Interviewer: What is the target?

Designer: It is 2-amino-4-hydroxy-6-hydroxymethyldihydropteridine pyrophosphokinase, a folate-synthesis enzyme, from Ignavibacteriota. The site spans a helix, adjoining loops and the C-terminal tail.

Interviewer: The target sequence is MTKVYLALGGNVGNVINNFQKVIEVLLQNERIKNIESSSIYETKPYGDVEQNNFINSVISFDTDMNLEKLFDYTKNLEKKIGRKKSEVWGPREIDIDILLFGNNIVKNKKVTIPHKDLINRDFVLVPLLELNEELKHPATKKKIKEYLLKLKHNYIVKKLNETILK

The starting nanobody, our first reference, is QVQLVESGGGLVQAGGSLRLSCAASGFTFRILATHWYRQAPGKEREWVAAISYSGGIPHYADSVKGRFTISRDNAKNTVYLQMNSLKPEDTAVYYCNVRAARPGRRTEEYWGQGTQVTVSA

Predicted starting complex, target first:
């Protein structure tokens, strides 16, 4: 079994409900075990463009799926929960990104693991550390906590009272 | 305290049918999904089927597709496994596995004690 961390995000529609739908689908998958979720955070958008704040969370689970199957699974799940396939240019209600796949380091045409933005965003690092305070970066061997301490920008606005597991 | 009680097992001839039940009681946790597993003597536990509490599409192992149907009755907190066209290789102890959570908590798994299904040639 491999420990996986997924980032969940969105700023269109009922984002928390969409996170709950993700958990529901994962719970039905027999190859996915031990689901845990972080707190939910409201975050500022990146850049100068005015837009709605984001809702972000991280989940973890164990799986015996390989990375390519897991990637395809998460992309199919984005489509099922988000927009209908026939709407090419509409807004997205859910983003699902693979942050970590055990201690593996992978870069191919489909996926980069660890995720390119693993260590660059407080709304990734804070919930990630909620799930595993002793987590280390697979490549650098540094504790994830060290990267959080070095960040200069704060995107997190607040920790919400709502939870994904309700 | 949470209890999962499987029932409906027994002896049946090949080609026959059985309906298993998994009744959940005494929980202070919200049930989110129920799975059926089976274990034949000397073999590893094998996944059979799954259904969500909120009504997602059921999932089945290839070995039972078209023969077994999982269903739920949320008013009774009970999940059923209808097993048709039974074969001797379906002989096993069948286990109910419930995945549940309290709001804001981790998901947890609960196992029943199992019910014996024996399919004679």
């Amino acid at each position: 079994m491999t420990k996986v961390y997924l980032a969940l995000g969105g700023n269109v529609g009922n984002v928390i409900n969409n996170f709950q739908k993700v958990i529901e689908v994962l719970l039905q998958n027999e190859r996915i075990k031990n689901i845990e979720s972080s707190s939910i955070y409201e975050t500022k958008p990146y850049g100068d463009v005015e837009q709605n704040n984001f809702i972000n969370s991280v989940i973890s689970f164990d799986t015996d799926m390989n990375l390519e199957k897991l990637f395809d699974y998460t992309k199919n799940l984005e489509k099922k929960i988000g927009r209908k396939k026939s709407e090419v240019w509409g807004p997205r209600e859910i983003d699902i990104d693979i942050l970590l796949f055990g201690n593996n380091i992978v870069k191919n045409k489909k996926v980069t693991i660890p995720h390119k933005d693993l260590i660059n965003r407080d709304f990734v690092l804070v919930p990630l550390l909620e799930l595993n305070e002793e987590l280390k970066h697979p490549a650098t061997k540094k504790k994830i906590k060290e990267y959080l301490l070095k960040l200069k920008h704060n995107y997190i606005v607040k920790k919400l009272n709502e939870t994904i597991l309700k | 305290q949470v209890q999962l009680v499987e029932s409906g097992g027994g002896l049946v001839q090949a080609g026959g049918s059985l309906r298993l039940s998994c009744a959940a009681s005494g929980f202070t946790f919200r049930i989110l999904a129920t799975h059926w597993y089976r274990q034949a003597p000397g073999k590893e536990r094998e996944w059979v089927a799954a259904i969500s509490y909120s009504g997602g599409i059921p999932h089945y192992a290839d070995s039972v597709k078209g023969r077994f149907t999982i269903s739920r009755d949320n008013a009774k907190n009970t999940v059923y496994l209808q097993m048709n066209s039974l074969k001797p290789e379906d002989t096993a102890v069948y286990y109910c596995n419930v995945r549940a959570a309290r709001p804001g908590r981790r998901t947890e798994e609960y196992w029943g004690q199992g019910t014996q299904v024996t399919v004679s040639a």

Numbering is sequential along each chain. Where do the outcomes come from?

Designer: Structures and outcomes alike are computed, not measured, and each design is compared with the best so far, the reference.

Interviewer: Take R106H+E109N, in the binder's CDR3. Arg106 and Glu109 form salt bridges with target Glu36 and Lys33. What is the consequence?

Designer: Greatly reduced predicted binding, with no reliable pose. Losing both charge pairs is a plausible cause.

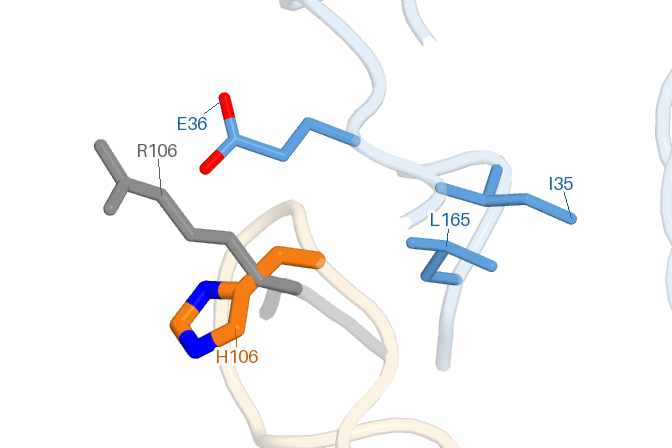
R106H near target Ile35, Glu36 and Leu165, with the old side chain gray, the new orange and target residues blue. The close-ups each come from a single predicted structure, whose polar contacts are dashed; the text counts only contacts that most of the models share.

Interviewer: In Y53R+A101L, CDR2's Tyr53 has no steady contact, and CDR3's Ala101 rests on target Leu165. How well does this bind?

Designer: Probably better, and it becomes the reference. Leu101 also reaches target Lys166, while Arg53 finds no steady partner. The extra packing may help, though the mutations aren't tested separately.

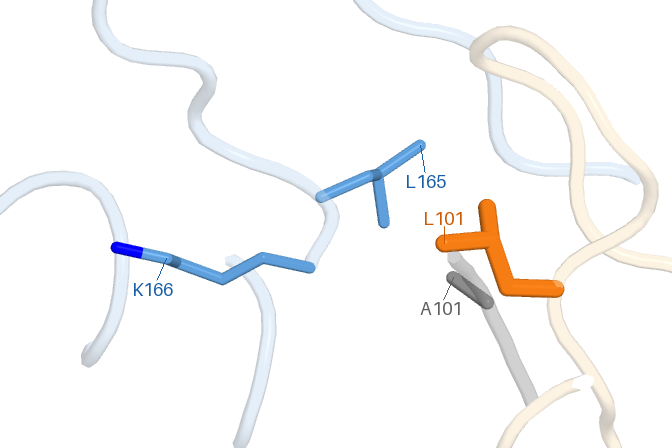
A101L beside target Leu165 and Lys166.

Interviewer: Now L32P+R105H. CDR1's Leu32 touches target Leu27. Binder Arg105 pairs backbones with target Ser37 and bridges to Glu130. Does the modelled complex tighten or loosen?

Designer: It loosens. Pro32 still touches Leu27, but His105 loses its contacts and the pose shifts. Shorter and mostly neutral, histidine probably cannot replace arginine here.

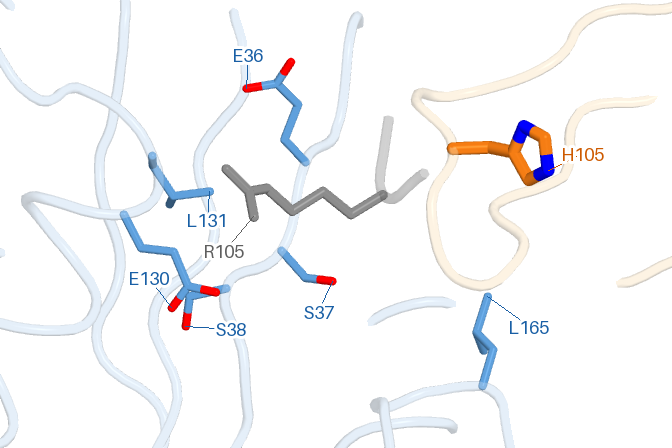
R105H near target Ser37 and Glu130.

Interviewer: What happens to affinity with S52P+G104P? CDR2's Ser52 hydrogen-bonds to target Glu24 and Gln28, and CDR3's Gly104 has no steady partner.

Designer: Predicted affinity rises, making this the reference. Pro52 keeps only the packing against both residues, binder His59 gains a hydrogen bond to Gln28, and Pro104 makes no steady contact. The prolines may stiffen their loops, but the contacts alone don't explain the gain.

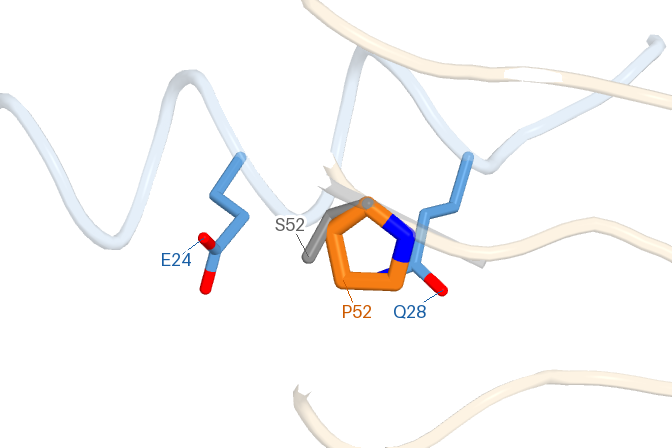
S52P beside target Glu24 and Gln28.

Interviewer: How would you classify R30P+L101A? CDR1's Arg30 lies against target Lys166, and Leu101 against Leu165.

Designer: Detrimental, in the prediction. Pro30 still meets Lys166, but Ala101 lets go of Leu165. The hold on the tail may weaken in this combination.

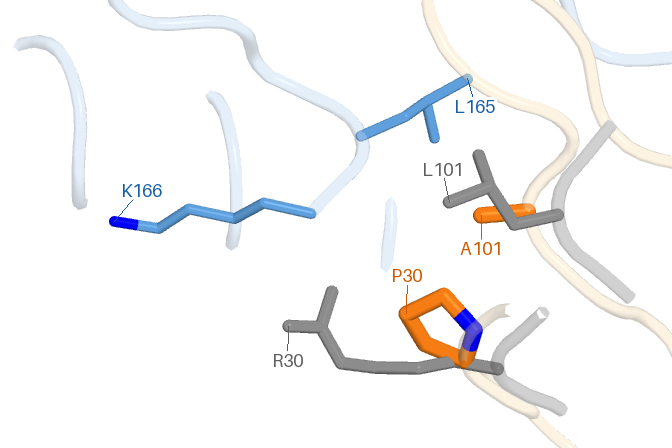
R30P+L101A near target Leu165 and Lys166.

Interviewer: Sum up P52N+P104T. Pro52 sits against target Glu24 and Gln28, while Pro104 has no steady contact.

Designer: Reduced predicted binding. Asn52 hydrogen-bonds to Gln28 and the Glu24 backbone, but binder His59 loses its bond to Gln28, and Thr104 gains nothing. New hydrogen bonds need not bring a net gain.

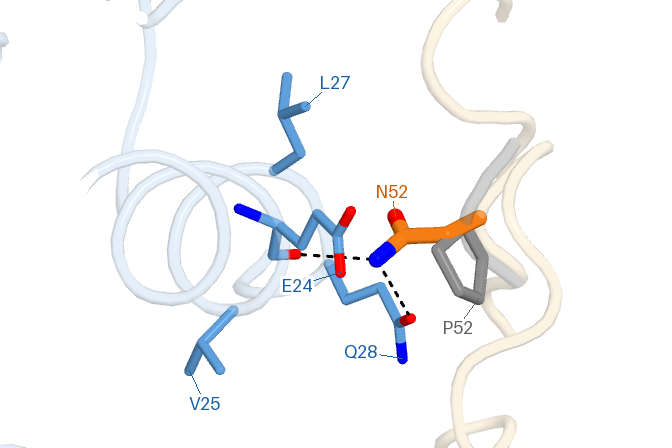
P52N near target Glu24 and Gln28.

Interviewer: How does R105Q+R106F bind? Arg105 contacts target Ser37, Ser38 and Glu130, and Arg106 leans on Glu36.

Designer: Probably less well. Gln105 keeps the Ser37 backbone bond and reaches the target's tail, while Phe106 still touches Glu36. The Glu130 salt bridge is gone, and removing two positive charges likely suits this acidic patch poorly.

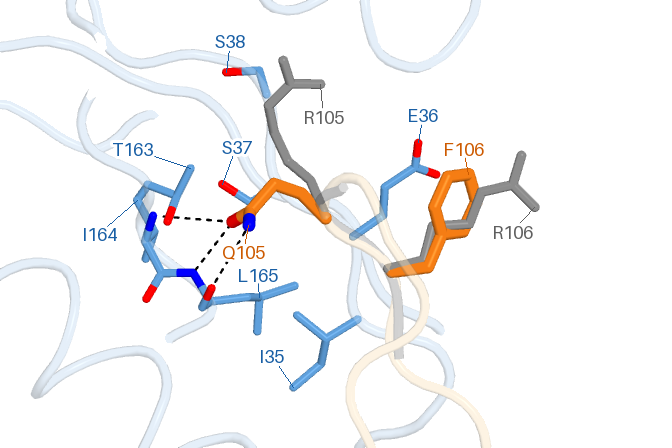
R105Q+R106F near target Glu36, Ser37 and Leu165.

Interviewer: In H35F+L101I+P104E, CDR1's His35 hydrogen-bonds to the target's Leu27 backbone and touches Gln28. Leu101 meets Leu165, and Pro104 is free. Tighter or looser?

Designer: Much looser in the model, which finds no dependable pose. Phenylalanine's ring cannot make histidine's hydrogen bond, though any of the three mutations could contribute.

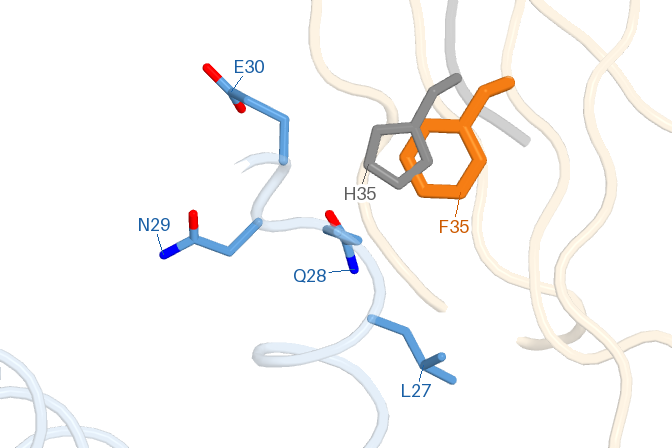
H35F near target Leu27, Gln28 and Glu30.

Interviewer: R105D+R106K changes the arginines facing target Ser37, Glu130 and Glu36. What does affinity do?

Designer: Predicted affinity falls. Lys106 stays against Glu36, but Asp105 retains only the Ser37 backbone bond. A short acid cannot pair with Glu130 and may be repelled.

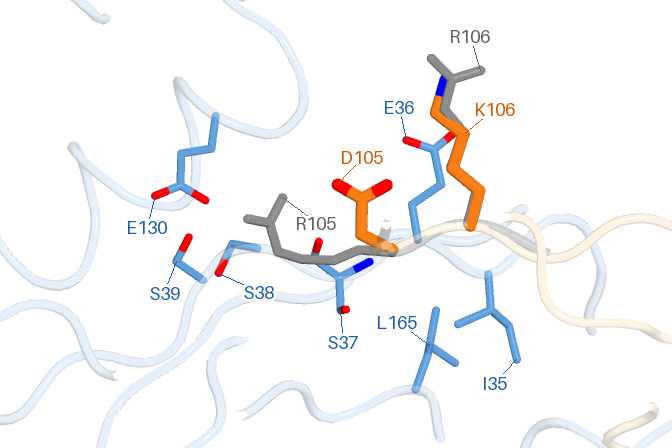
R105D+R106K near target Glu36, Ser37 and Glu130.

Interviewer: Classify S54D+L101Y. CDR2's Ser54 hydrogen-bonds to target Glu24, and Leu101 touches Leu165.

Designer: It is predicted to be detrimental. Tyr101 covers Leu165 and Lys166, but Asp54 loses contact. Placing an acid beside Glu24 is the likelier problem.

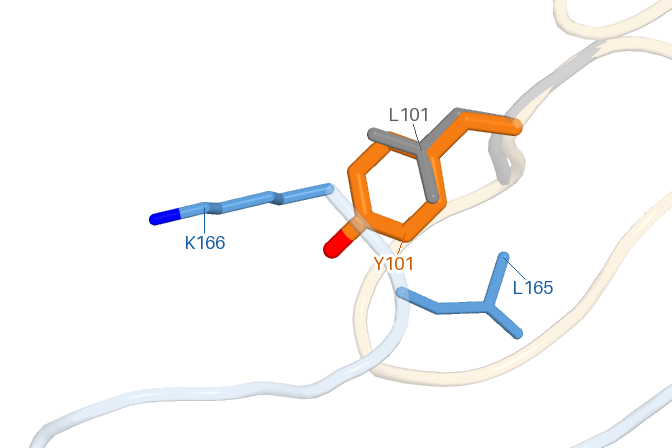
L101Y beside target Leu165 and Lys166.

Interviewer: What follows from P52S+L101G, where proline meets target Glu24 and Gln28, and leucine meets Leu165?

Designer: Sharply reduced predicted binding. Ser52 hydrogen-bonds to Glu24, but Gly101 loses Leu165, and binder Arg105 loses its salt bridge to Glu130. Glycine offers no side chain for packing and may leave CDR3 too flexible.

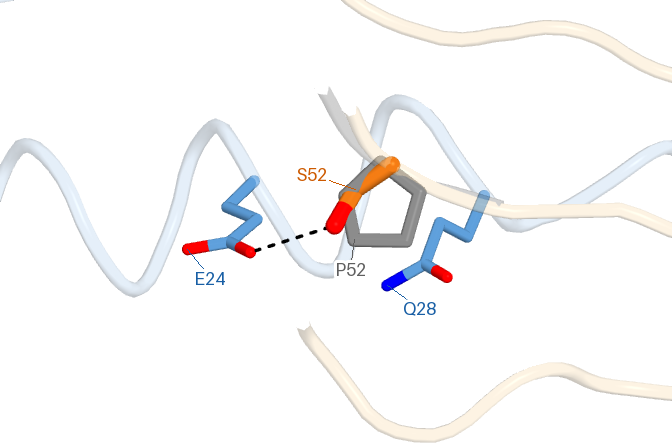
P52S beside target Glu24 and Gln28.

Interviewer: In A50W+P52T, both original CDR2 residues press on target Gln28, and Pro52 also on Glu24. How well does it bind?

Designer: Probably far less well, as no trustworthy pose emerges. Tryptophan may be too bulky where alanine fits against the helix, although threonine could share the blame.

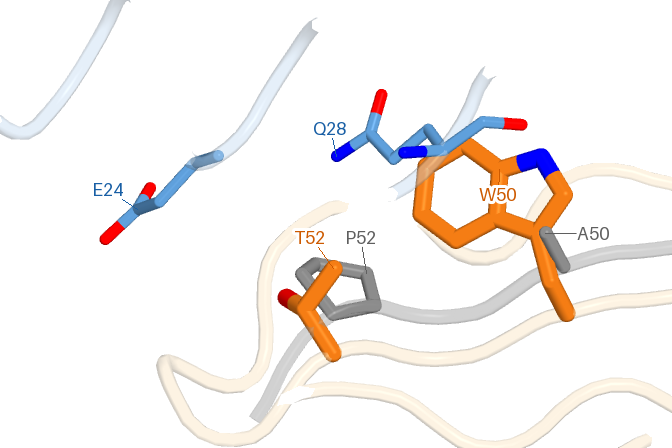
A50W+P52T near target Glu24 and Gln28.

Interviewer: R105F+E109H replaces the binder residues bridging to target Glu130 and Lys33. Does the complex tighten or loosen?

Designer: The modelled complex loosens greatly, and its pose is uncertain. Neither replacement is likely to sustain those salt bridges.

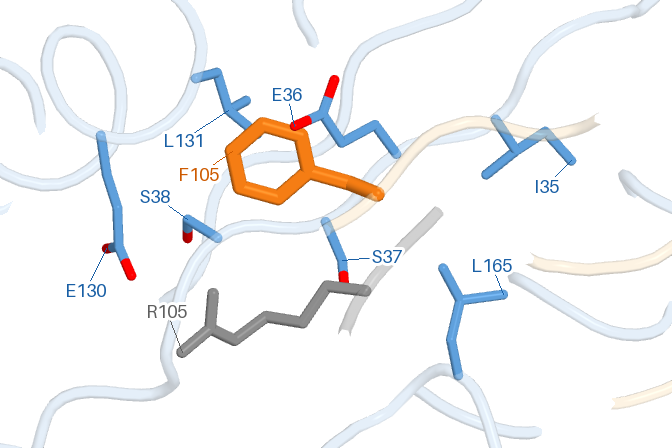
R105F overlaid on the reference pose, near target Ser37 and Glu130.

Interviewer: And affinity with R105K+R106E? Again, the arginines face target Ser37, Glu130 and Glu36.

Designer: Predicted affinity falls steeply, without a credible pose. Lysine preserves the charge at 105, so repulsion between binder Glu106 and target Glu36 is a reasonable suspect.

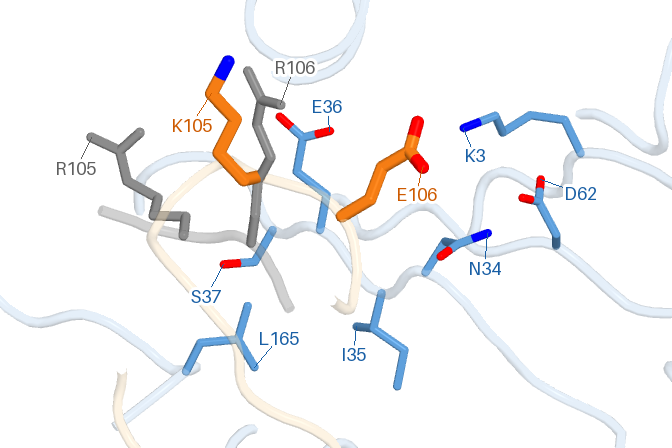
R105K+R106E overlaid on the reference pose, near target Glu36 and Ser37.

Interviewer: Classify F29G+L101A+E108A. CDR1's Phe29 and CDR3's Glu108 have no steady partners, and Leu101 touches target Leu165.

Designer: Enhancing, by prediction, so this is the new reference. Ala101 keeps Leu165 this time, Gly29 grazes target Lys166, and Ala108 stays free. Binder Arg30 gains a backbone bond with Lys166, perhaps because glycine lets CDR1 adjust. Leucine is evidently dispensable at 101 in this setting.

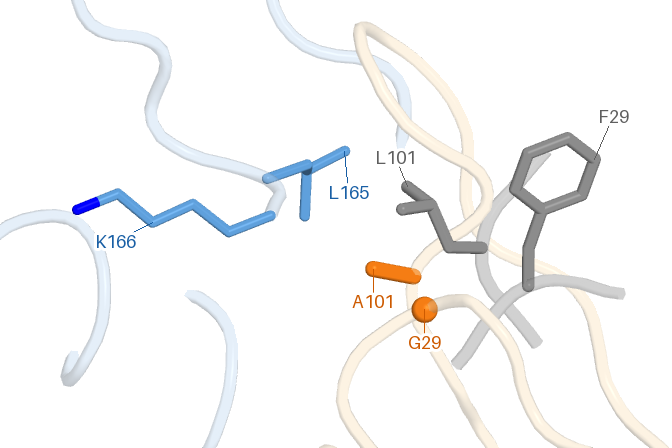
F29G+L101A near target Leu165 and Lys166.

Interviewer: Sum up P52S+H59R, both in CDR2. Pro52 and His59 each now rest on target Gln28.

Designer: Enhanced predicted binding, and it becomes the reference. Ser52 touches Glu24 and Gln28. Arg59 keeps Gln28 and forms a salt bridge with target Glu30, while binder Arg53 forms one with Glu24. These charge pairs probably help. P52S also appears in a much weaker design, so its partner mutation or background matters.

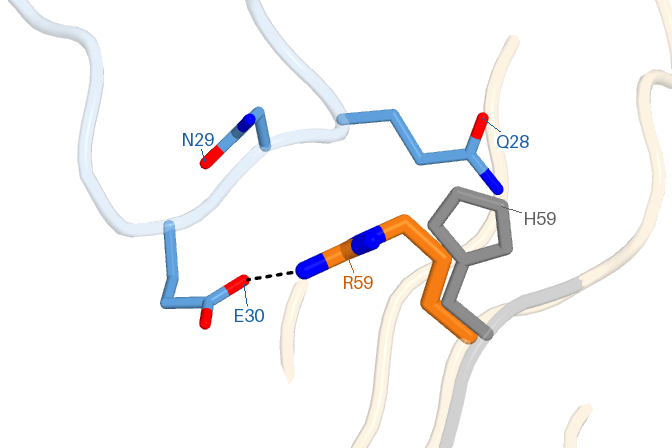
H59R near target Gln28 and Glu30.

Interviewer: Which design is best overall?

Designer: That last one, with a confidently modelled interface and far better predicted binding than the start. It carries F29G+Y53R+H59R+G104P+E108A, with positions 52 and 101 back to their original residues.

Its sequence is QVQLVESGGGLVQAGGSLRLSCAASGFTGRILATHWYRQAPGKEREWVAAISRSGGIPRYADSVKGRFTISRDNAKNTVYLQMNSLKPEDTAVYYCNVRAARPPRRTAEYWGQGTQVTVSA

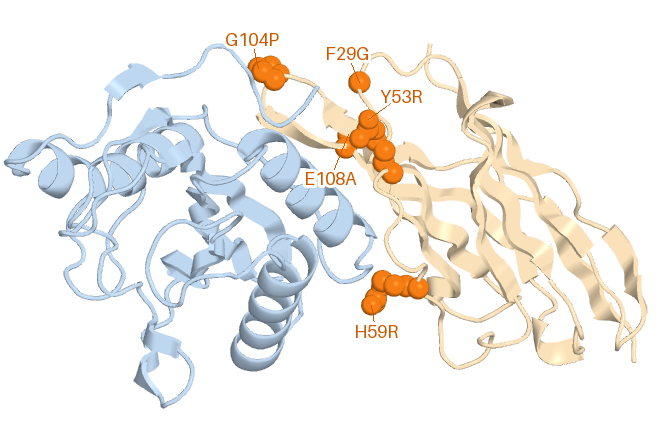
The final complex, with the target pale blue, the binder pale orange and changed side chains as orange spheres.

Interviewer: So what does this target want from a binder?

Designer: The predictions favor complementary charges around a snug center, though the mutations always come in combination. Binder Leu32, Ala33 and Thr107 cover target Leu27, while His35 and Arg99 hydrogen-bond to its backbone. Compact residues at 50 and 52 fit against target Gln28, and Ser54 bonds to Glu24.

Around them, the model favors arginines at 53, 59 and 106 for target Glu24, Glu30 and Glu36, and Glu109 for target Lys33. Every design replacing Arg105 fares worse, although in the final complex it bonds to the backbones of target Ser37 and Glu130 without the salt bridge. On the tail, alanine or leucine at 101 can cover Leu165, and binder Arg30 holds Lys166.

The predictions argue against acids at 54, 105 or 106, great bulk at 50, glycine at 101, and giving up the polar contacts of His35 or Glu109.